A tyrosine on a loop, with a broad ring to pack against and a hydroxyl for hydrogen bonding, is the landmark of this site on the YdhG-like domain-containing protein from Acholeplasma laidlawii. The binder is a helical miniprotein of 70 residues. All structures and binding effects here are computed, not measured.

Target sequence: MSVKEVVFVAKFESVESYLNSLSGKSLKYVETIRSLILNLNKDIHEYSAYGLLAYKVNGYTCYIGGFANHVGIYGPISDVIKLYKEPLQSYKVSKGTIQFPLDKPLDLMLIEKIIKTSLHL

Starting binder, the first parent sequence: PSKAVRFVMQLFEEMPEEDGNIIEGAFRDVLDDSGSEAIAVAWLLNALDADPENFGEYRERLLRFIRENQ

Problem: Asp33, on binder helix 2, hydrogen-bonds to target Ala68 and Asn69 and lies against His70. What does D33L do?

Solution: It is predicted to diminish binding, and the mutant cannot be placed reliably on the target. Leucine is similar in size, but its side chain cannot form those hydrogen bonds, which probably matters.

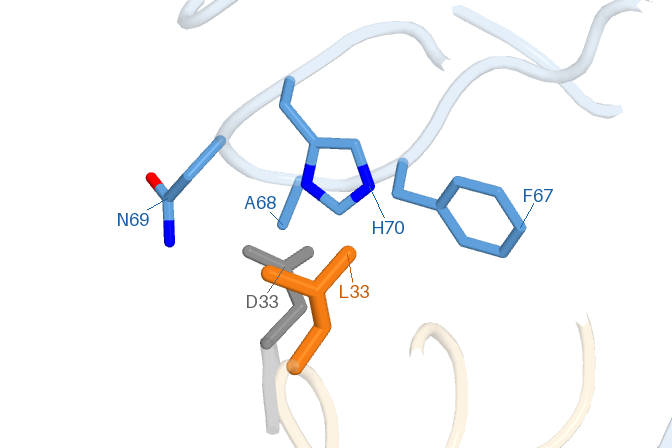
D33L, with the old side chain in gray, the new one in orange, and target Phe67, Ala68, Asn69 and His70 in blue. These views use one predicted model apiece and draw its polar contacts as dashes; the text counts only contacts that most of the models share.

Problem: Binder Ala26, on helix 2, grazes target Leu52 and Tyr74. How does A26Q fare?

Solution: It ranks worse, with no dependable model of the complex. Glutamine may be too long and polar for this hydrophobic spot.

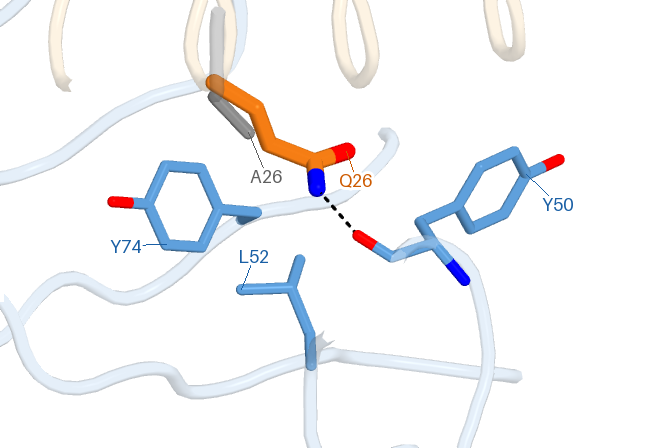
A26Q beside target Tyr50, Leu52 and Tyr74.

Problem: Binder Asn46 (helix 3) just reaches target Val9 and Phe12, while binder Ile66 (helix 4) brushes target Val3. What follows from N46S+I66V?

Solution: Predicted affinity is about the same, so the parent sequence stays. The serine settles against target Phe12 and the valine against Val3, with no evident net benefit.

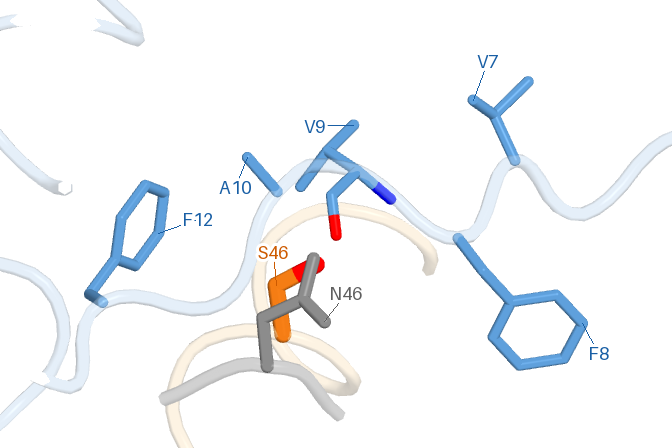
N46S near target Val9, Ala10 and Phe12.

Problem: Binder Ala47, on helix 3, rests against target Tyr50. What happens when A47G removes its methyl group?

Solution: The change is predicted to be harmless, but is not kept. Glycine makes no lasting contact, while binder Ala38 meets target Met1 and binder Asn46 hydrogen-bonds to the backbone of target Ala10, perhaps compensating.

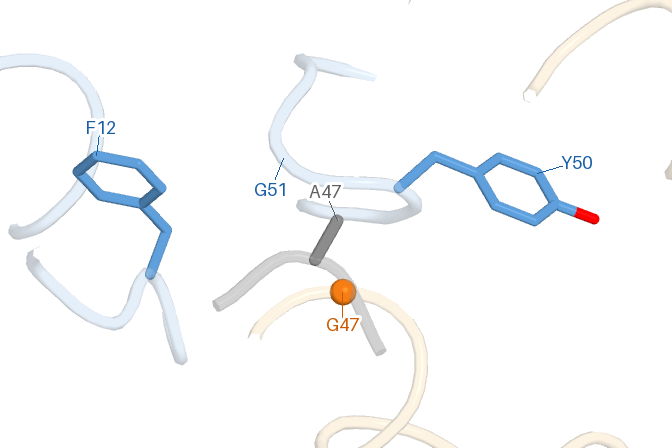
A47G with target Phe12, Tyr50 and Gly51.

Problem: What if N46V puts a hydrophobic side chain where binder Asn46 skims target Val9 and Phe12?

Solution: The ranking hardly moves, and asparagine stays. Valine packs against both target residues, so closer contact here seems insufficient to make a difference.

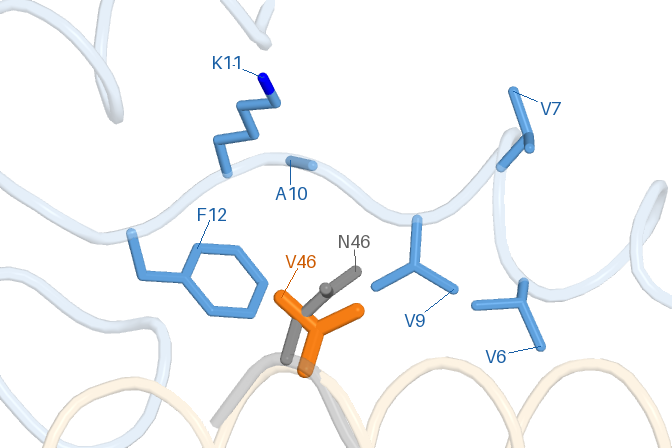
N46V among target Val9, Ala10, Lys11 and Phe12.

Problem: Binder Ala50, in the loop after helix 3, has no consistent contact with the target. What does A50E do?

Solution: It is predicted to boost binding greatly, and this mutant becomes the parent sequence. The glutamate reaches target Lys11 and Ala49, so its length, and its negative charge near a lysine, plausibly help. Elsewhere, binder Trp43 gains contact with target Ala10, binder Asp19 loses its hydrogen bond to target Tyr50, and binder Val30 leaves target Phe67.

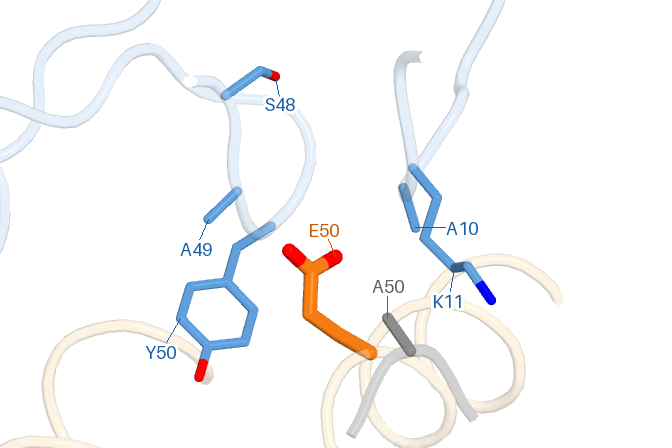
A50E near target Lys11, Ala49 and Tyr50, with the old binder laid onto the new pose.

Problem: Binder Asp32, on helix 2, now makes only glancing contact with target Lys92. How does the charge reversal D32R fare?

Solution: Predicted affinity is lower. Arginine merely brushes target His70 and Gln99, and a positive charge near Lys92 may be unfavorable.

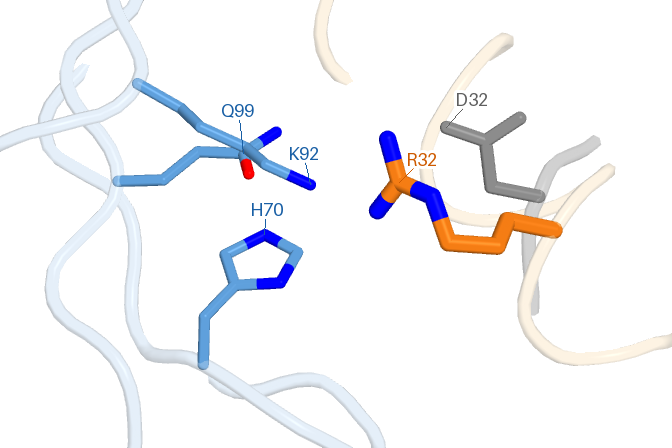
D32R with target His70, Lys92 and Gln99.

Problem: Binder Glu18, on helix 2, leans on target Pro76. What is the effect of E18V?

Solution: The mutant ranks worse, although valine still meets the proline. Binder Trp43 trades contact with target Ala10 for a hydrogen bond to the Tyr50 backbone, and binder Ala42 and Asn46 engage target Val9. These contacts do not readily explain the decline.

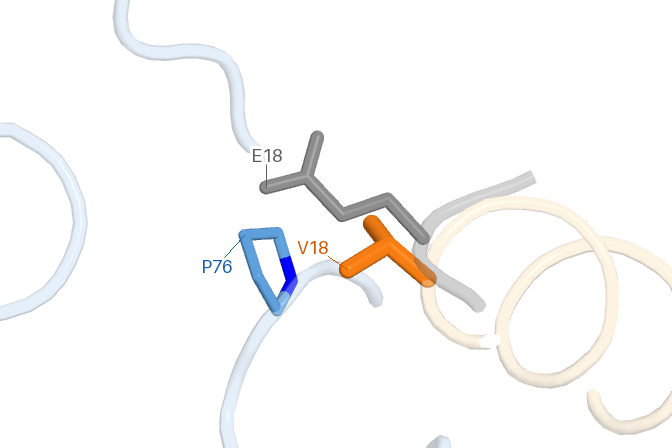
E18V beside target Pro76.

Problem: Binder Trp43, on helix 3, spans target Phe8, Val9, Ala10 and Tyr50. What does W43F do?

Solution: It is expected to reduce affinity. Of those four, phenylalanine holds only Tyr50. Binder Ala42 and Asn46 pick up target Val9, and binder Ala47 meets target Tyr50, but this apparently cannot offset a smaller ring with no hydrogen-bond donor.

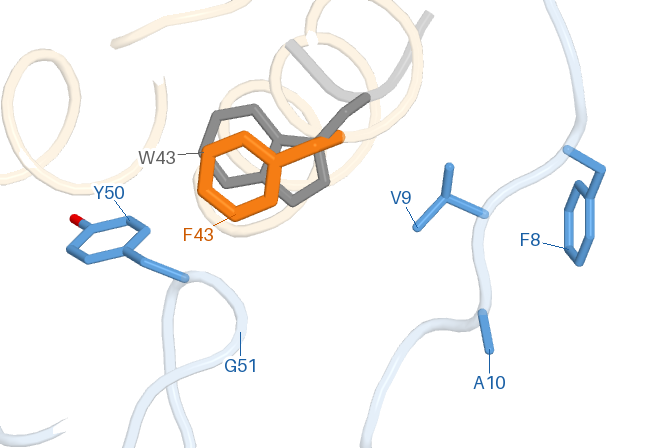
W43F among target Phe8, Val9, Ala10 and Tyr50.

Problem: Binder Val30 and Asp33, on helix 2, both touch target Phe8. The aspartate also lies against target Phe67 and Ala68, hydrogen-bonding to the latter's backbone. What comes of V30M+D33I?

Solution: Predicted affinity is far lower, and no trustworthy pose emerges. Losing the aspartate is a likely cause, given D33L, but methionine's share cannot be separated.

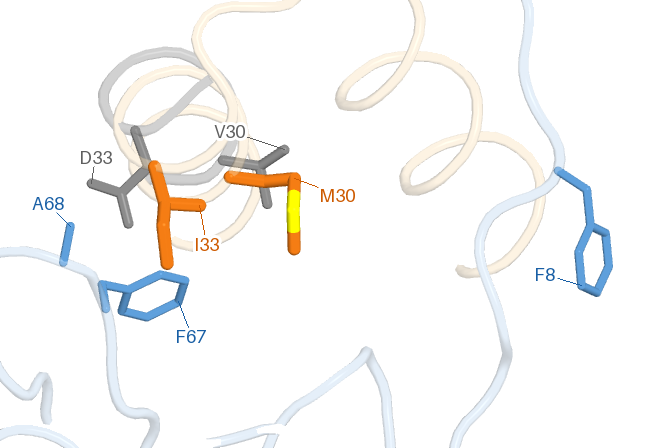
V30M+D33I near target Phe8, Phe67 and Ala68.

Problem: With binder Val30 on target Phe8, and binder Trp43 stretching from that same loop to target Tyr50, how does V30L+W43I fare?

Solution: It ranks far worse. Leucine only grazes target Phe67, and isoleucine retains just Ala10. Binder Ile22, Asn46 and Ala47 gain contacts with target Pro76, Lys11 and Tyr50, respectively. The missing aromatic ring may outweigh these gains, though either change could contribute.

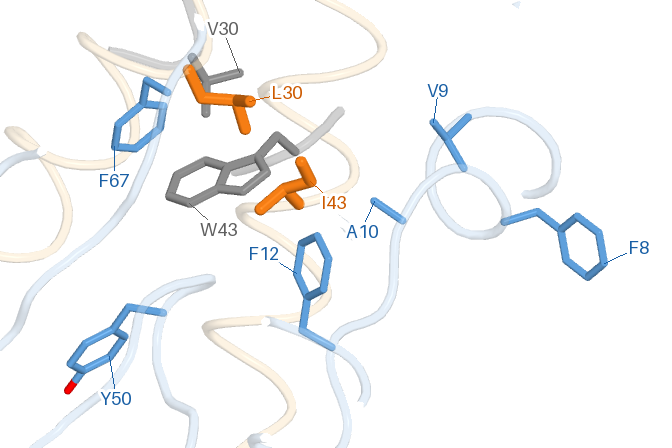
V30L+W43I with target Phe8, Ala10, Tyr50 and Phe67.

Problem: Binder Asp29, on helix 2, sits against target Phe67 and hydrogen-bonds to His70, Tyr74 and Gln99. What does D29T do?

Solution: It is predicted to be harmful. Threonine keeps the bonds to target Tyr74 and Gln99 but loses His70, suggesting that a carboxylate serves this polar cluster better than a hydroxyl. Other contacts rearrange too: binder Asp32 forms a salt bridge with target Lys92, while binder Glu50 slips off target Ala49.

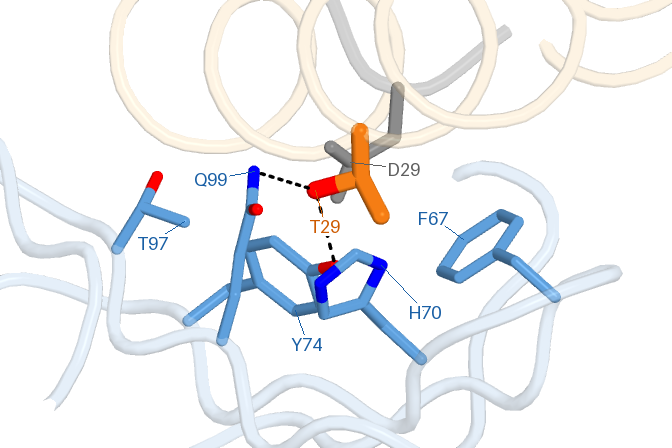
D29T facing target Phe67, His70, Tyr74 and Gln99.

Problem: On helix 2, binder Glu18 contacts target Pro76, and binder Asp19 skims target Tyr50. What about E18S+D19E?

Solution: The pair is predicted to be neutral and is not carried forward. Serine still meets the proline, and the new glutamate scarcely reaches the tyrosine, which fits the unchanged ranking.

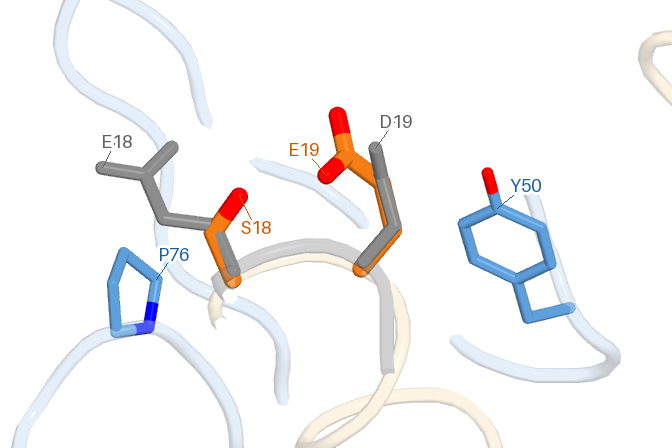
E18S+D19E beside target Tyr50 and Pro76.

Problem: Binder Gly25, on helix 2, lightly touches target Tyr74 and Thr97. What happens when G25E gives it a side chain?

Solution: This is expected to reduce affinity. Glutamate packs against target Tyr74, Gly96 and Thr97 and hydrogen-bonds to Ser94, while binder Trp43 loses target Ala10. Crowding a charge into this close approach may cost more than the new contacts return.

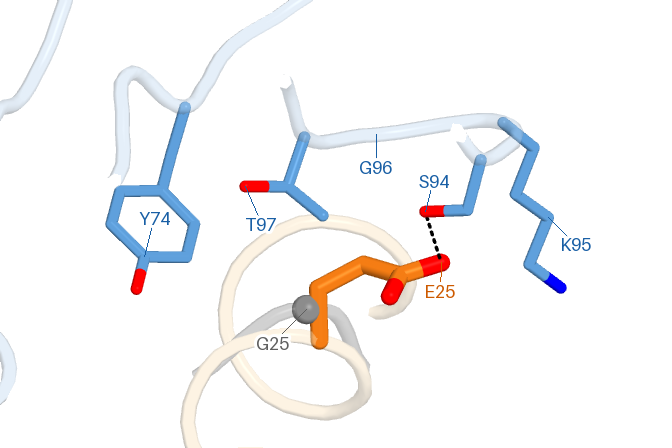
G25E with target Tyr74, Ser94, Gly96 and Thr97.

Problem: Binder Ile22, on helix 2, nestles among target Tyr50, Tyr63 and Gly75. How does I22F fare?

Solution: Predicted affinity is higher, and the change joins the parent sequence. Phenylalanine keeps those partners and adds target Leu52 and Tyr74, probably filling this aromatic hollow more fully. The pose shifts: binder Val30 regains target Phe67, and binder Ala38 and Val41 reach target Met1, while binder Ile23 and Trp43 leave target Tyr50 and Ala10, respectively.

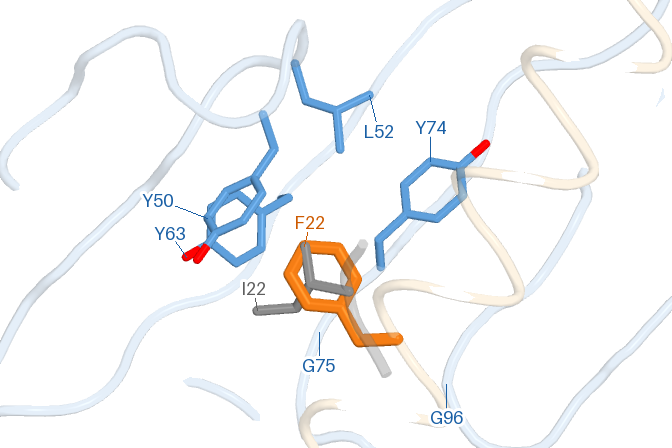
I22F among target Tyr50, Leu52, Tyr63, Tyr74 and Gly75.

Problem: Binder Ala26 now grazes target Tyr74 and Thr97, and binder Trp43 lies against target Tyr50, hydrogen-bonding to its backbone. What does A26V+W43Y do?

Solution: The pair is expected to enhance affinity, and both changes are kept. Valine packs against target Leu52 and Tyr74, while tyrosine preserves both of the tryptophan's interactions. A compact hydrophobic group may fit where glutamine does not, and tyrosine has a donor that phenylalanine lacks, but neither change can be credited alone.

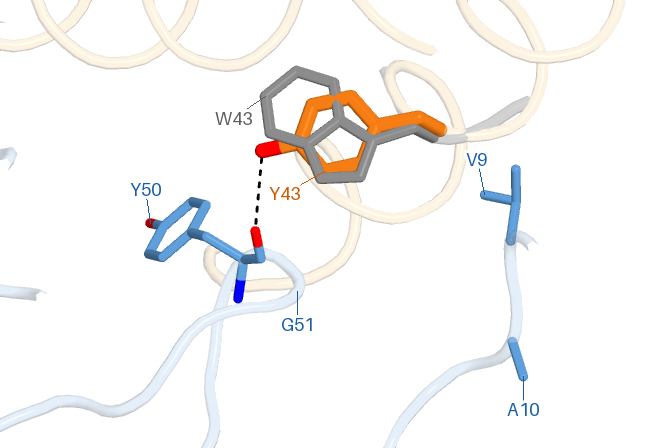
W43Y near target Val9, Ala10, Tyr50 and Gly51.

Problem: Binder Ala47 again rests on target Tyr50 in this parent sequence. What is the effect of A47V?

Solution: It is predicted to diminish binding sharply. Valine still touches the tyrosine, but binder Tyr43 no longer packs there, and binder Glu50 loses target Ala49. Since glycine is tolerated in an earlier parent sequence, the likely trouble is extra bulk displacing the neighbors.

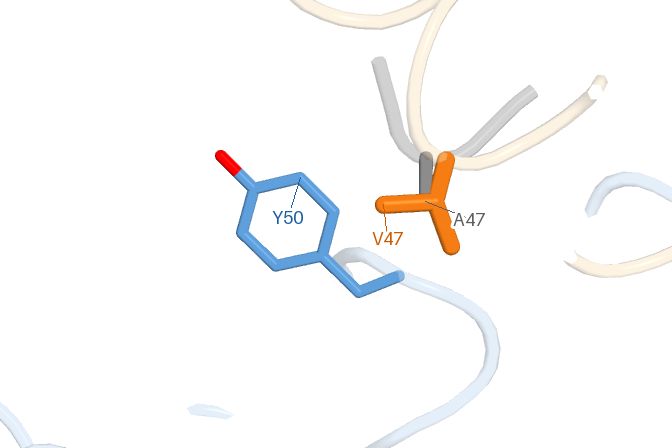
A47V beside target Tyr50.

The best design carries I22F+A26V+W43Y+A50E, ranks far better than the start, and has a confidently predicted interface.

Final sequence: PSKAVRFVMQLFEEMPEEDGNFIEGVFRDVLDDSGSEAIAVAYLLNALDEDPENFGEYRERLLRFIRENQ

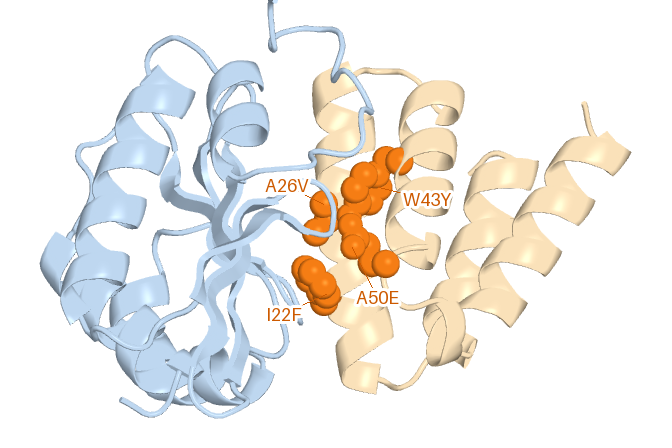
The final complex, with the target in pale blue, the binder in pale orange, and side chains that differ from the start as orange spheres.

On binder helix 2, the predictions favor a hydrophobic patch followed by polar anchors. Phe22 fills the hollow lined by target Tyr50, Tyr63 and Tyr74, with compact Val26 beside it. Binder Asp29 hydrogen-bonds to target His70, Tyr74 and Gln99, and binder Asp33 to the backbone of target Ala68. Around target Tyr50, they favor an aromatic hydrogen-bond donor at binder position 43, a very small residue at 47, and glutamate at 50.

They disfavor hydrophobic replacements for binder Asp33 or Glu18, threonine at 29, arginine at 32, long polar side chains at 25 or 26, and added bulk at 47. Extra contacts alone do not reliably raise predicted affinity, so each side chain should suit the space and chemistry that the target offers.